# Minibinder variants against an archaeal HEPN domain-containing protein

The target is a HEPN domain-containing protein from Archaea.

Target sequence: MDEFDKRRYTVVGDMALKTVEQAIEAVASREGKHFHVSPRMAHALRVKWAKENFPEISADLDIVWSAYGDLGYDGLDGNRAREAVEAMERIVDEIERRSGIRFR

Starting binder: MSPRERRRIDLEIDLDVAQRIHDLFVRVPIVAKGGGGDVKDSDWEDAQRVQDIINSLKAEIAAL

Backbone model:
């Protein structure tokens, strides 16, 4: 896999993570929850809150986080990028189903 | 299956994945912020990066 393909898949993985974070912020904000203590604490608090409130997406959150963590090693490949996007879609679908928010 | 046919299939899968994330990444911050007023310039730049990837994939497929 050439360097151009690696950069493309890395962008996809990063965007999947950002999309998930924004969807969690959207549903959390309806309850007055904001995760603004620090960048590092904000991530951990957001994920913890999401897993507690939406246990059905816990495995998919792990998939998206694992893809993000791989950015610094061998990079993301096409299979890992697709898995991250599919997990992102399942997360967004579950948030829509439970909350009534429509992102699409 | 020929290498060209394999490359085409791989590129078409990548294009579908990129389109799916672009559509959702553009939409989610708008909804989260109640209409897009506070969507950051960096979010728009990220959306453009994904669009550039989509355009590049389309060009590669067309060149096969």

All structures and binding outcomes here are computational predictions, not measurements.

## 1. R20N

Arg20, on the binder's first helix, forms a salt bridge with target Glu89. With R20N, the binder likely ranks far below the starting design, our reference. The variant cannot be placed reliably on the target, so no contacts explain the drop, though lost charge and asparagine's poor helix propensity may contribute. Arg20 stays.

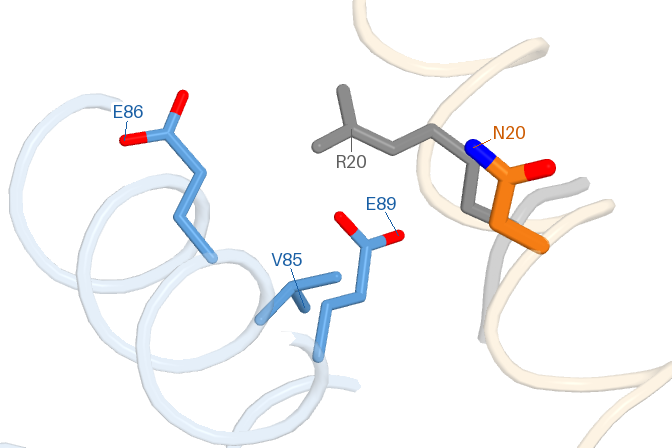
R20N near target Val85, Glu86 and Glu89, with the old side chain gray, the new one orange and target residues blue. Dashes in these pictures mark polar contacts in a single prediction; some don't hold up in repeat predictions, and the text doesn't count them.

## 2. R20A and D46E

Binder Arg20 pairs with target Glu89, while Asp46, on the second helix, touches target Met15 and pairs with Lys18. Together, R20A and D46E are likely neutral for binding, and neither is kept. Ala20 only grazes the target, and Glu46 preserves both contacts but approaches the like charge of target Asp14. The Glu89 salt bridge thus seems dispensable, unless Glu46 compensates for its loss.

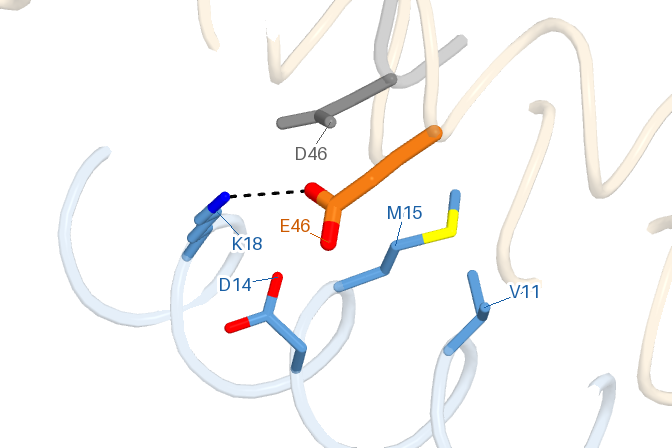
D46E with target Val11, Asp14, Met15 and Lys18.

## 3. D46F

Here phenylalanine replaces the binder aspartate that meets target Met15 and Lys18. Once D46F is introduced, predicted binding weakens, so Asp46 remains. The ring lies against both residues but cannot form the salt bridge. Since glutamate is tolerated in variant 2, this position probably prefers an acid.

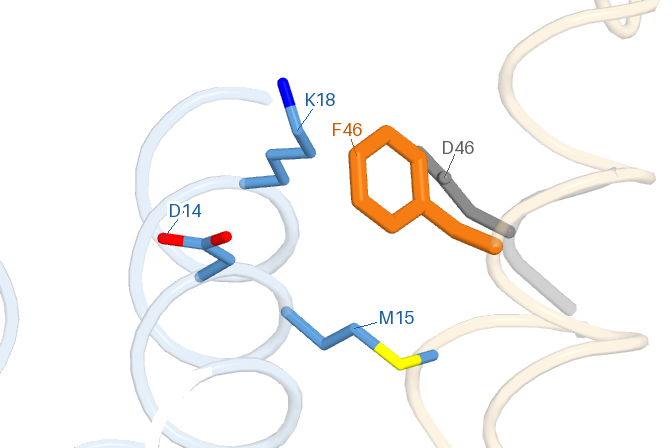
D46F with target Asp14, Met15 and Lys18.

## 4. D10K

D10K reverses the charge of a first-helix binder residue that has no consistent target contact. The predicted consequence for complex formation is a gain, and this variant becomes the reference. Lys10 forms a salt bridge with target Asp5 and a hydrogen bond with Tyr9. These plausibly outweigh any repulsion from binder Asp14, now near target Asp5.

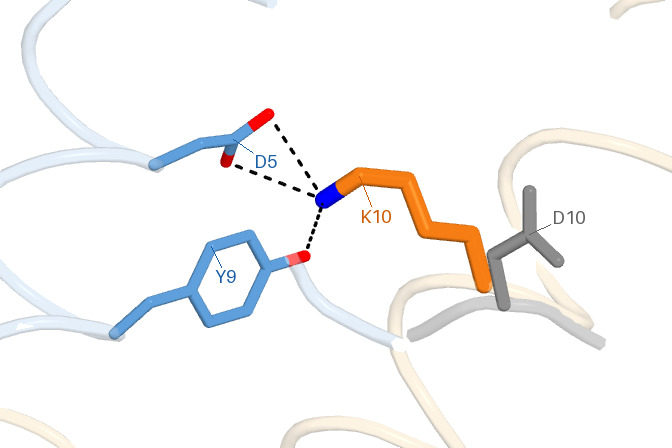
D10K with target Asp5 and Tyr9.

## 5. G35Y

Binder Gly35, at the end of the first helix, makes no lasting contact with the target. G35Y does essentially nothing to predicted binding, and the reference is unchanged. The tyrosine reaches target Ala26, Arg30 and Ile101, so added contact alone does not guarantee a better prediction.

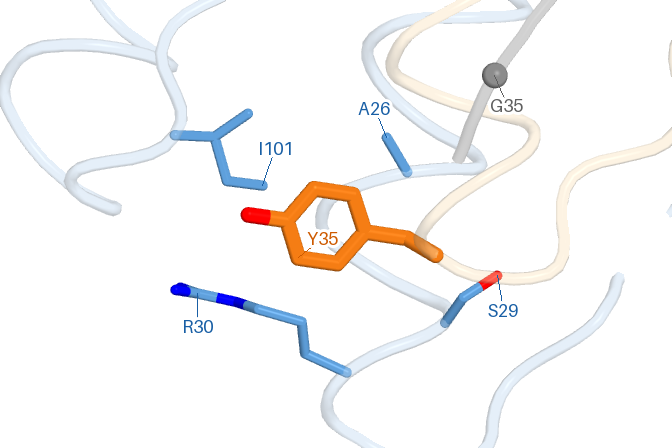
G35Y with target Ala26, Ser29, Arg30 and Ile101, the old binder superimposed on the new pose.

## 6. V28W

Val28, on the binder's first helix, nestles among target Thr19, Gln22, Ala23 and Phe103. With V28W, the binder likely ranks below the reference, so valine stays. Tryptophan gains a hydrogen bond to Gln22 but leaves Thr19, while binder Phe25 and Ala32 lose target Lys18 and Ala26, respectively. The indole is probably too bulky to let the helix sit closely.

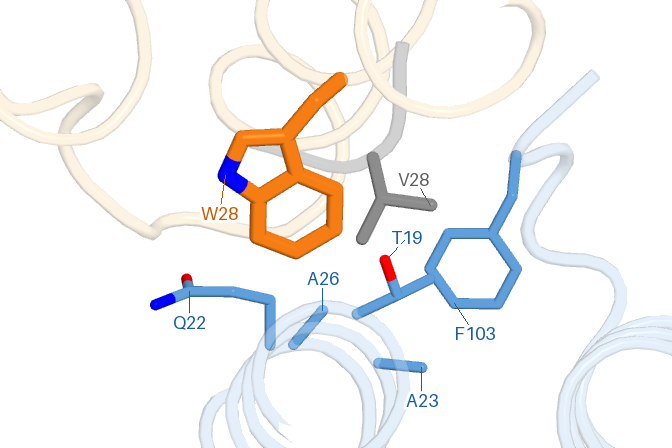
V28W with target Thr19, Gln22, Ala23, Ala26 and Phe103.

## 7. R7K and L57P

Binder Arg7, early in the first helix, brushes target Asp5, and Leu57, late in the second, rests against target Arg8. R7K with L57P is likely neutral for binding and is not carried forward. Lys7 has no regular partner, while Pro57 still meets Arg8. Proline usually disrupts helices, but may be tolerated this near the chain's end.

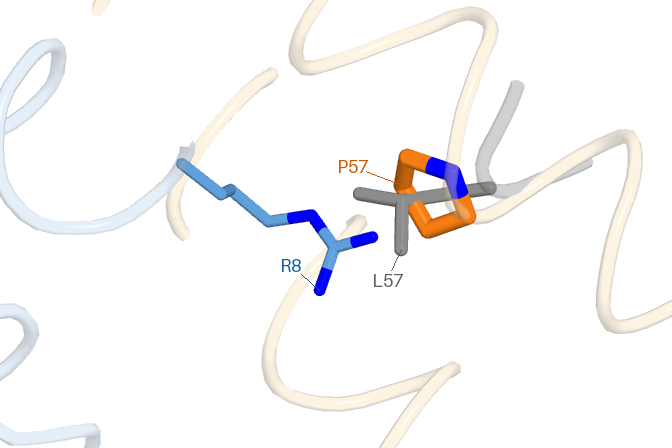
L57P with target Arg8.

## 8. I53Y

Ile53, on the binder's second helix, contacts target Arg8 and Val11. Once I53Y is introduced, the design is expected to bind more weakly, and isoleucine is retained. Tyrosine keeps Arg8 but trades Val11 for Val12, suggesting that the long ring fits less well than a compact aliphatic group.

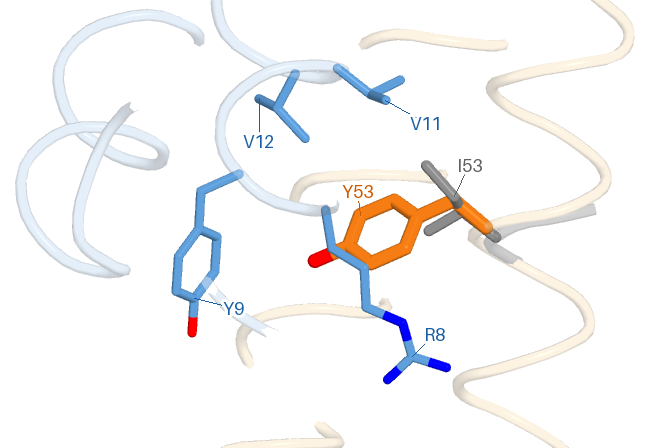
I53Y with target Arg8, Tyr9, Val11 and Val12.

## 9. D14I and S56W

Binder Asp14 lies against target Tyr9 and hydrogen-bonds to it, while second-helix Ser56 hydrogen-bonds to target Arg8. For D14I with S56W, the computed effect on complex formation is a loss, and neither is kept. Both new residues touch the same partners without those hydrogen bonds. The salt bridges from binder Lys10 and Glu60 also disappear. Losing this polar network probably matters, but neither mutation can be blamed individually.

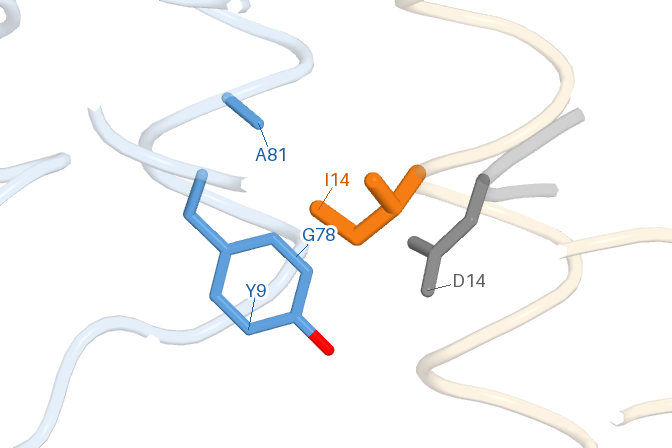
D14I with target Tyr9, Gly78 and Ala81.

## 10. R20F and E60S

Binder Arg20 and Glu60 form salt bridges with target Glu89 and Arg8, respectively. Together, R20F and E60S sharply reduce predicted binding, so the reference stands. No dependable arrangement of the complex emerges. Removing both charge pairs is a plausible cause, but there are no contacts to check it against.

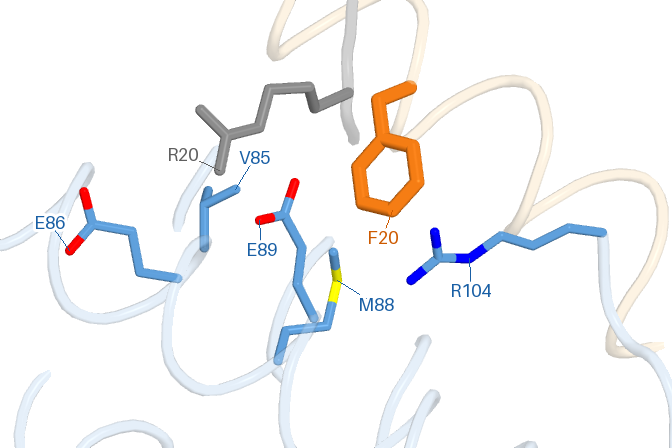
R20F with target Val85, Glu86, Met88, Glu89 and Arg104.

## 11. R7K

Binder Arg7, which only skims target Asp5, now changes alone. With R7K, the binder likely ranks alongside the reference, and Arg7 stays. Lysine finds no persistent contact, consistent with a peripheral position where either basic residue serves.

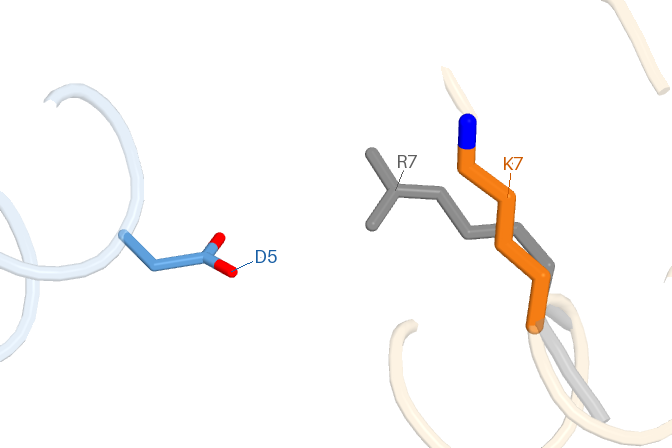
R7K with target Asp5.

## 12. P29H

Pro29 sits within the binder's first helix, just reaching target Gln22. P29H is likely beneficial for binding and joins D10K in the reference. Histidine settles against target Lys18 and Gln22. Other contacts shift too: target Arg8 gains a salt bridge with binder Asp14 and loses its hydrogen bond with Ser56. The benefit may come from fuller contact, from removing a helical proline, or both.

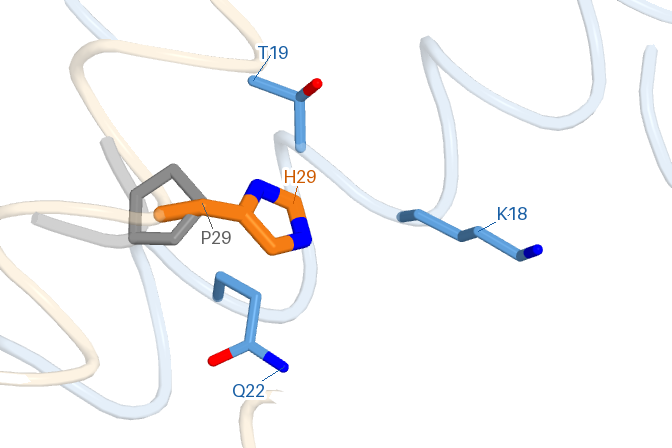
P29H with target Lys18, Thr19 and Gln22.

## 13. F25Y and G35Y

On the binder's first helix, Phe25 lies against target Met15 and Lys18, and Gly35 now grazes target Ser29. Once F25Y and G35Y are introduced, modelled binding tightens, and both enter the reference. Tyr25 keeps the same partners, while Tyr35 covers target Ala26, Arg30 and Ile101 and makes a backbone hydrogen bond to Ser29. The new contacts belong to Tyr35, yet G35Y alone is neutral in variant 5, before P29H, and F25Y is untested alone. The credit therefore goes to the pair.

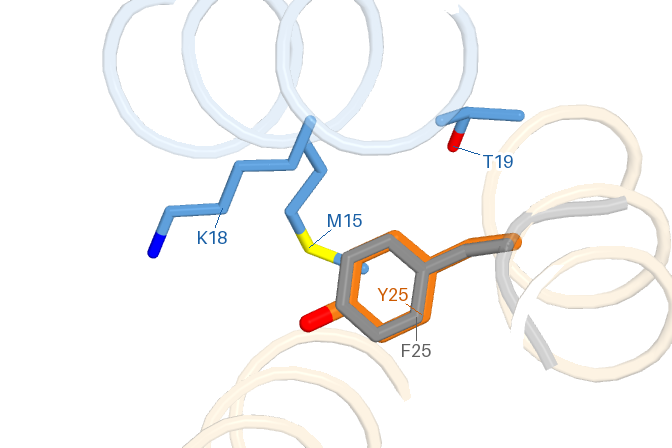
F25Y with target Met15, Lys18 and Thr19.

## 14. A32S and L57Y

Binder Ala32 touches target Gln22, and Leu57 touches target Arg8. A32S with L57Y makes no appreciable difference to predicted complex formation and is not adopted. Ser32 adds hydrogen bonds to Gln22, including its backbone, and reaches target Ala26, while Tyr57 stays on Arg8. The new bonds may merely repay the cost of taking a hydroxyl out of water.

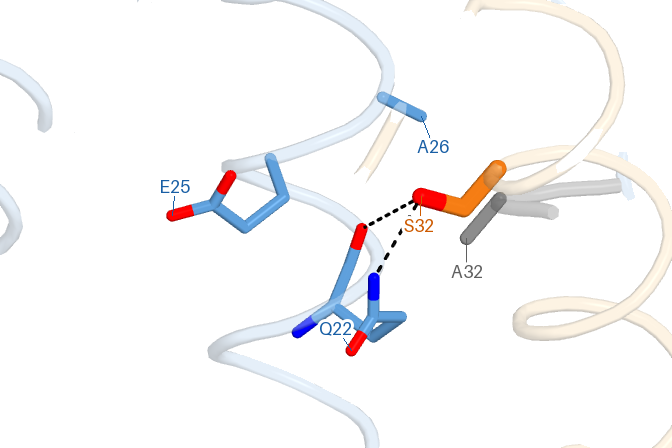
A32S with target Gln22, Glu25 and Ala26.

## 15. I53L and L57Y

Binder Ile53 and Leu57 both meet target Arg8, and Ile53 also reaches Val11. I53L with L57Y does essentially nothing to predicted binding, so the reference holds. Both new side chains retain Arg8, although Leu53 loses Val11. This suggests that the I53Y penalty reflects tyrosine's bulk or polarity more than the missing Val11 contact.

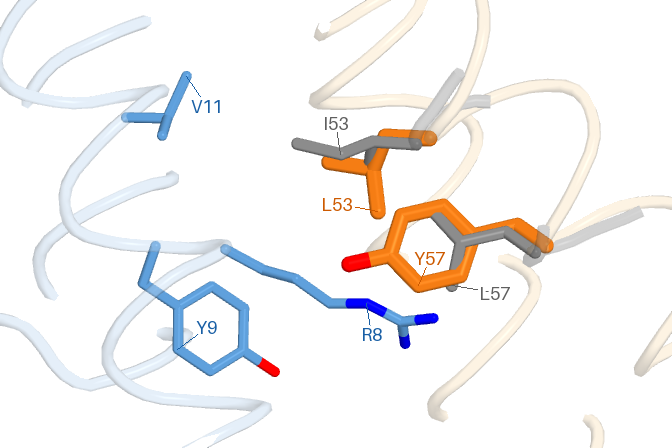
I53L and L57Y with target Arg8, Tyr9 and Val11.

## 16. D38Q

Asp38, in the loop between the binder's helices, leans on target His36 and has a backbone hydrogen bond to Gln22. With D38Q, the binder likely ranks level with the reference, which keeps Asp38. Glutamine preserves both interactions, so the charge appears unimportant.

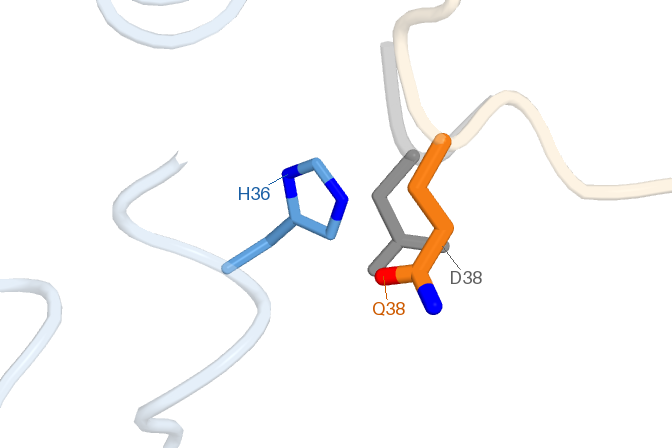
D38Q with target His36.

## 17. R49F

Arg49, on the binder's second helix, lies against target Val11. R49F is likely detrimental to binding and is left out. Phenylalanine finds no stable contact, binder His29 loses target Lys18, and binder Asp38 loses its hydrogen bond to target Gln22. New contacts with target Val12 and Thr19 hint that the binder shifts, apparently without making up those losses.

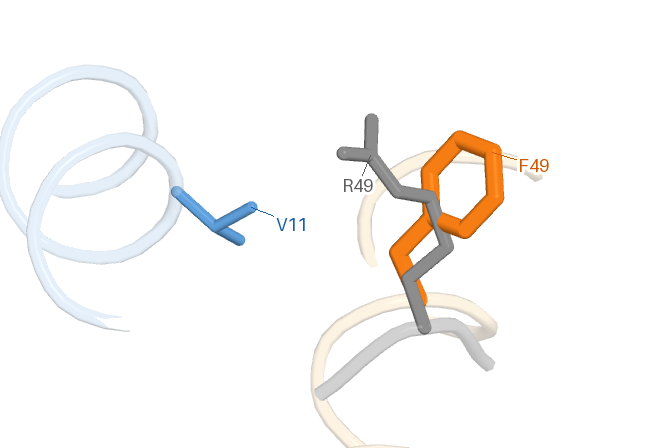
R49F with target Val11.

## 18. E60N

Glu60, late in the binder's second helix, pairs with target Arg8. Once E60N is introduced, predicted binding is neither tighter nor weaker, and Glu60 stays. Asparagine makes no sustained contact, so this salt bridge seems to contribute little. That points toward R20F as the main problem in variant 10, although the background and the replacement at position 60 differ.

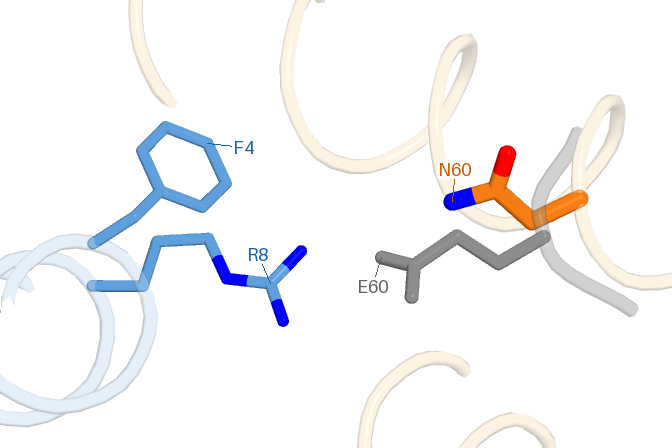
E60N with target Phe4 and Arg8.

## The best design and what the target favors

The best design carries D10K, F25Y, P29H and G35Y. Its predicted binding ranks far above the start, and its interface is modelled with confidence.

Final binder: MSPRERRRIKLEIDLDVAQRIHDLYVRVHIVAKGYGGDVKDSDWEDAQRVQDIINSLKAEIAAL

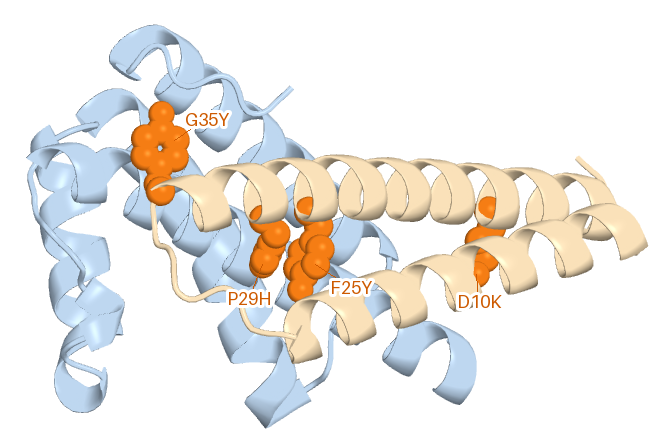
The whole final complex, with the target pale blue, the binder pale orange and side chains that differ from the start as orange spheres.

The binder's first helix carries most of the modelled interface. Its nonpolar Val17, Ile21, Leu24, Val28 and Val31 cover a target surface that includes Met15, Val85, Met88, Val92 and Phe103, though only Val28 is varied here. Around that core, the predictions favor binder Lys10 facing target Asp5, histidine over proline at 29 beside target Lys18 and Gln22, and tyrosines at 25 and 35 together.

They also favor keeping the binder's Arg20 opposite target Glu89, an acid at 46 for target Lys18, arginine at 49, and compact aliphatic side chains at 28 and 53. Binder positions 7, 32, 38, 57 and 60 appear more forgiving. The predictions argue against asparagine at 20, the pairs R20F with E60S and D14I with S56W, and large aromatic rings at 28, 46, 49 and 53.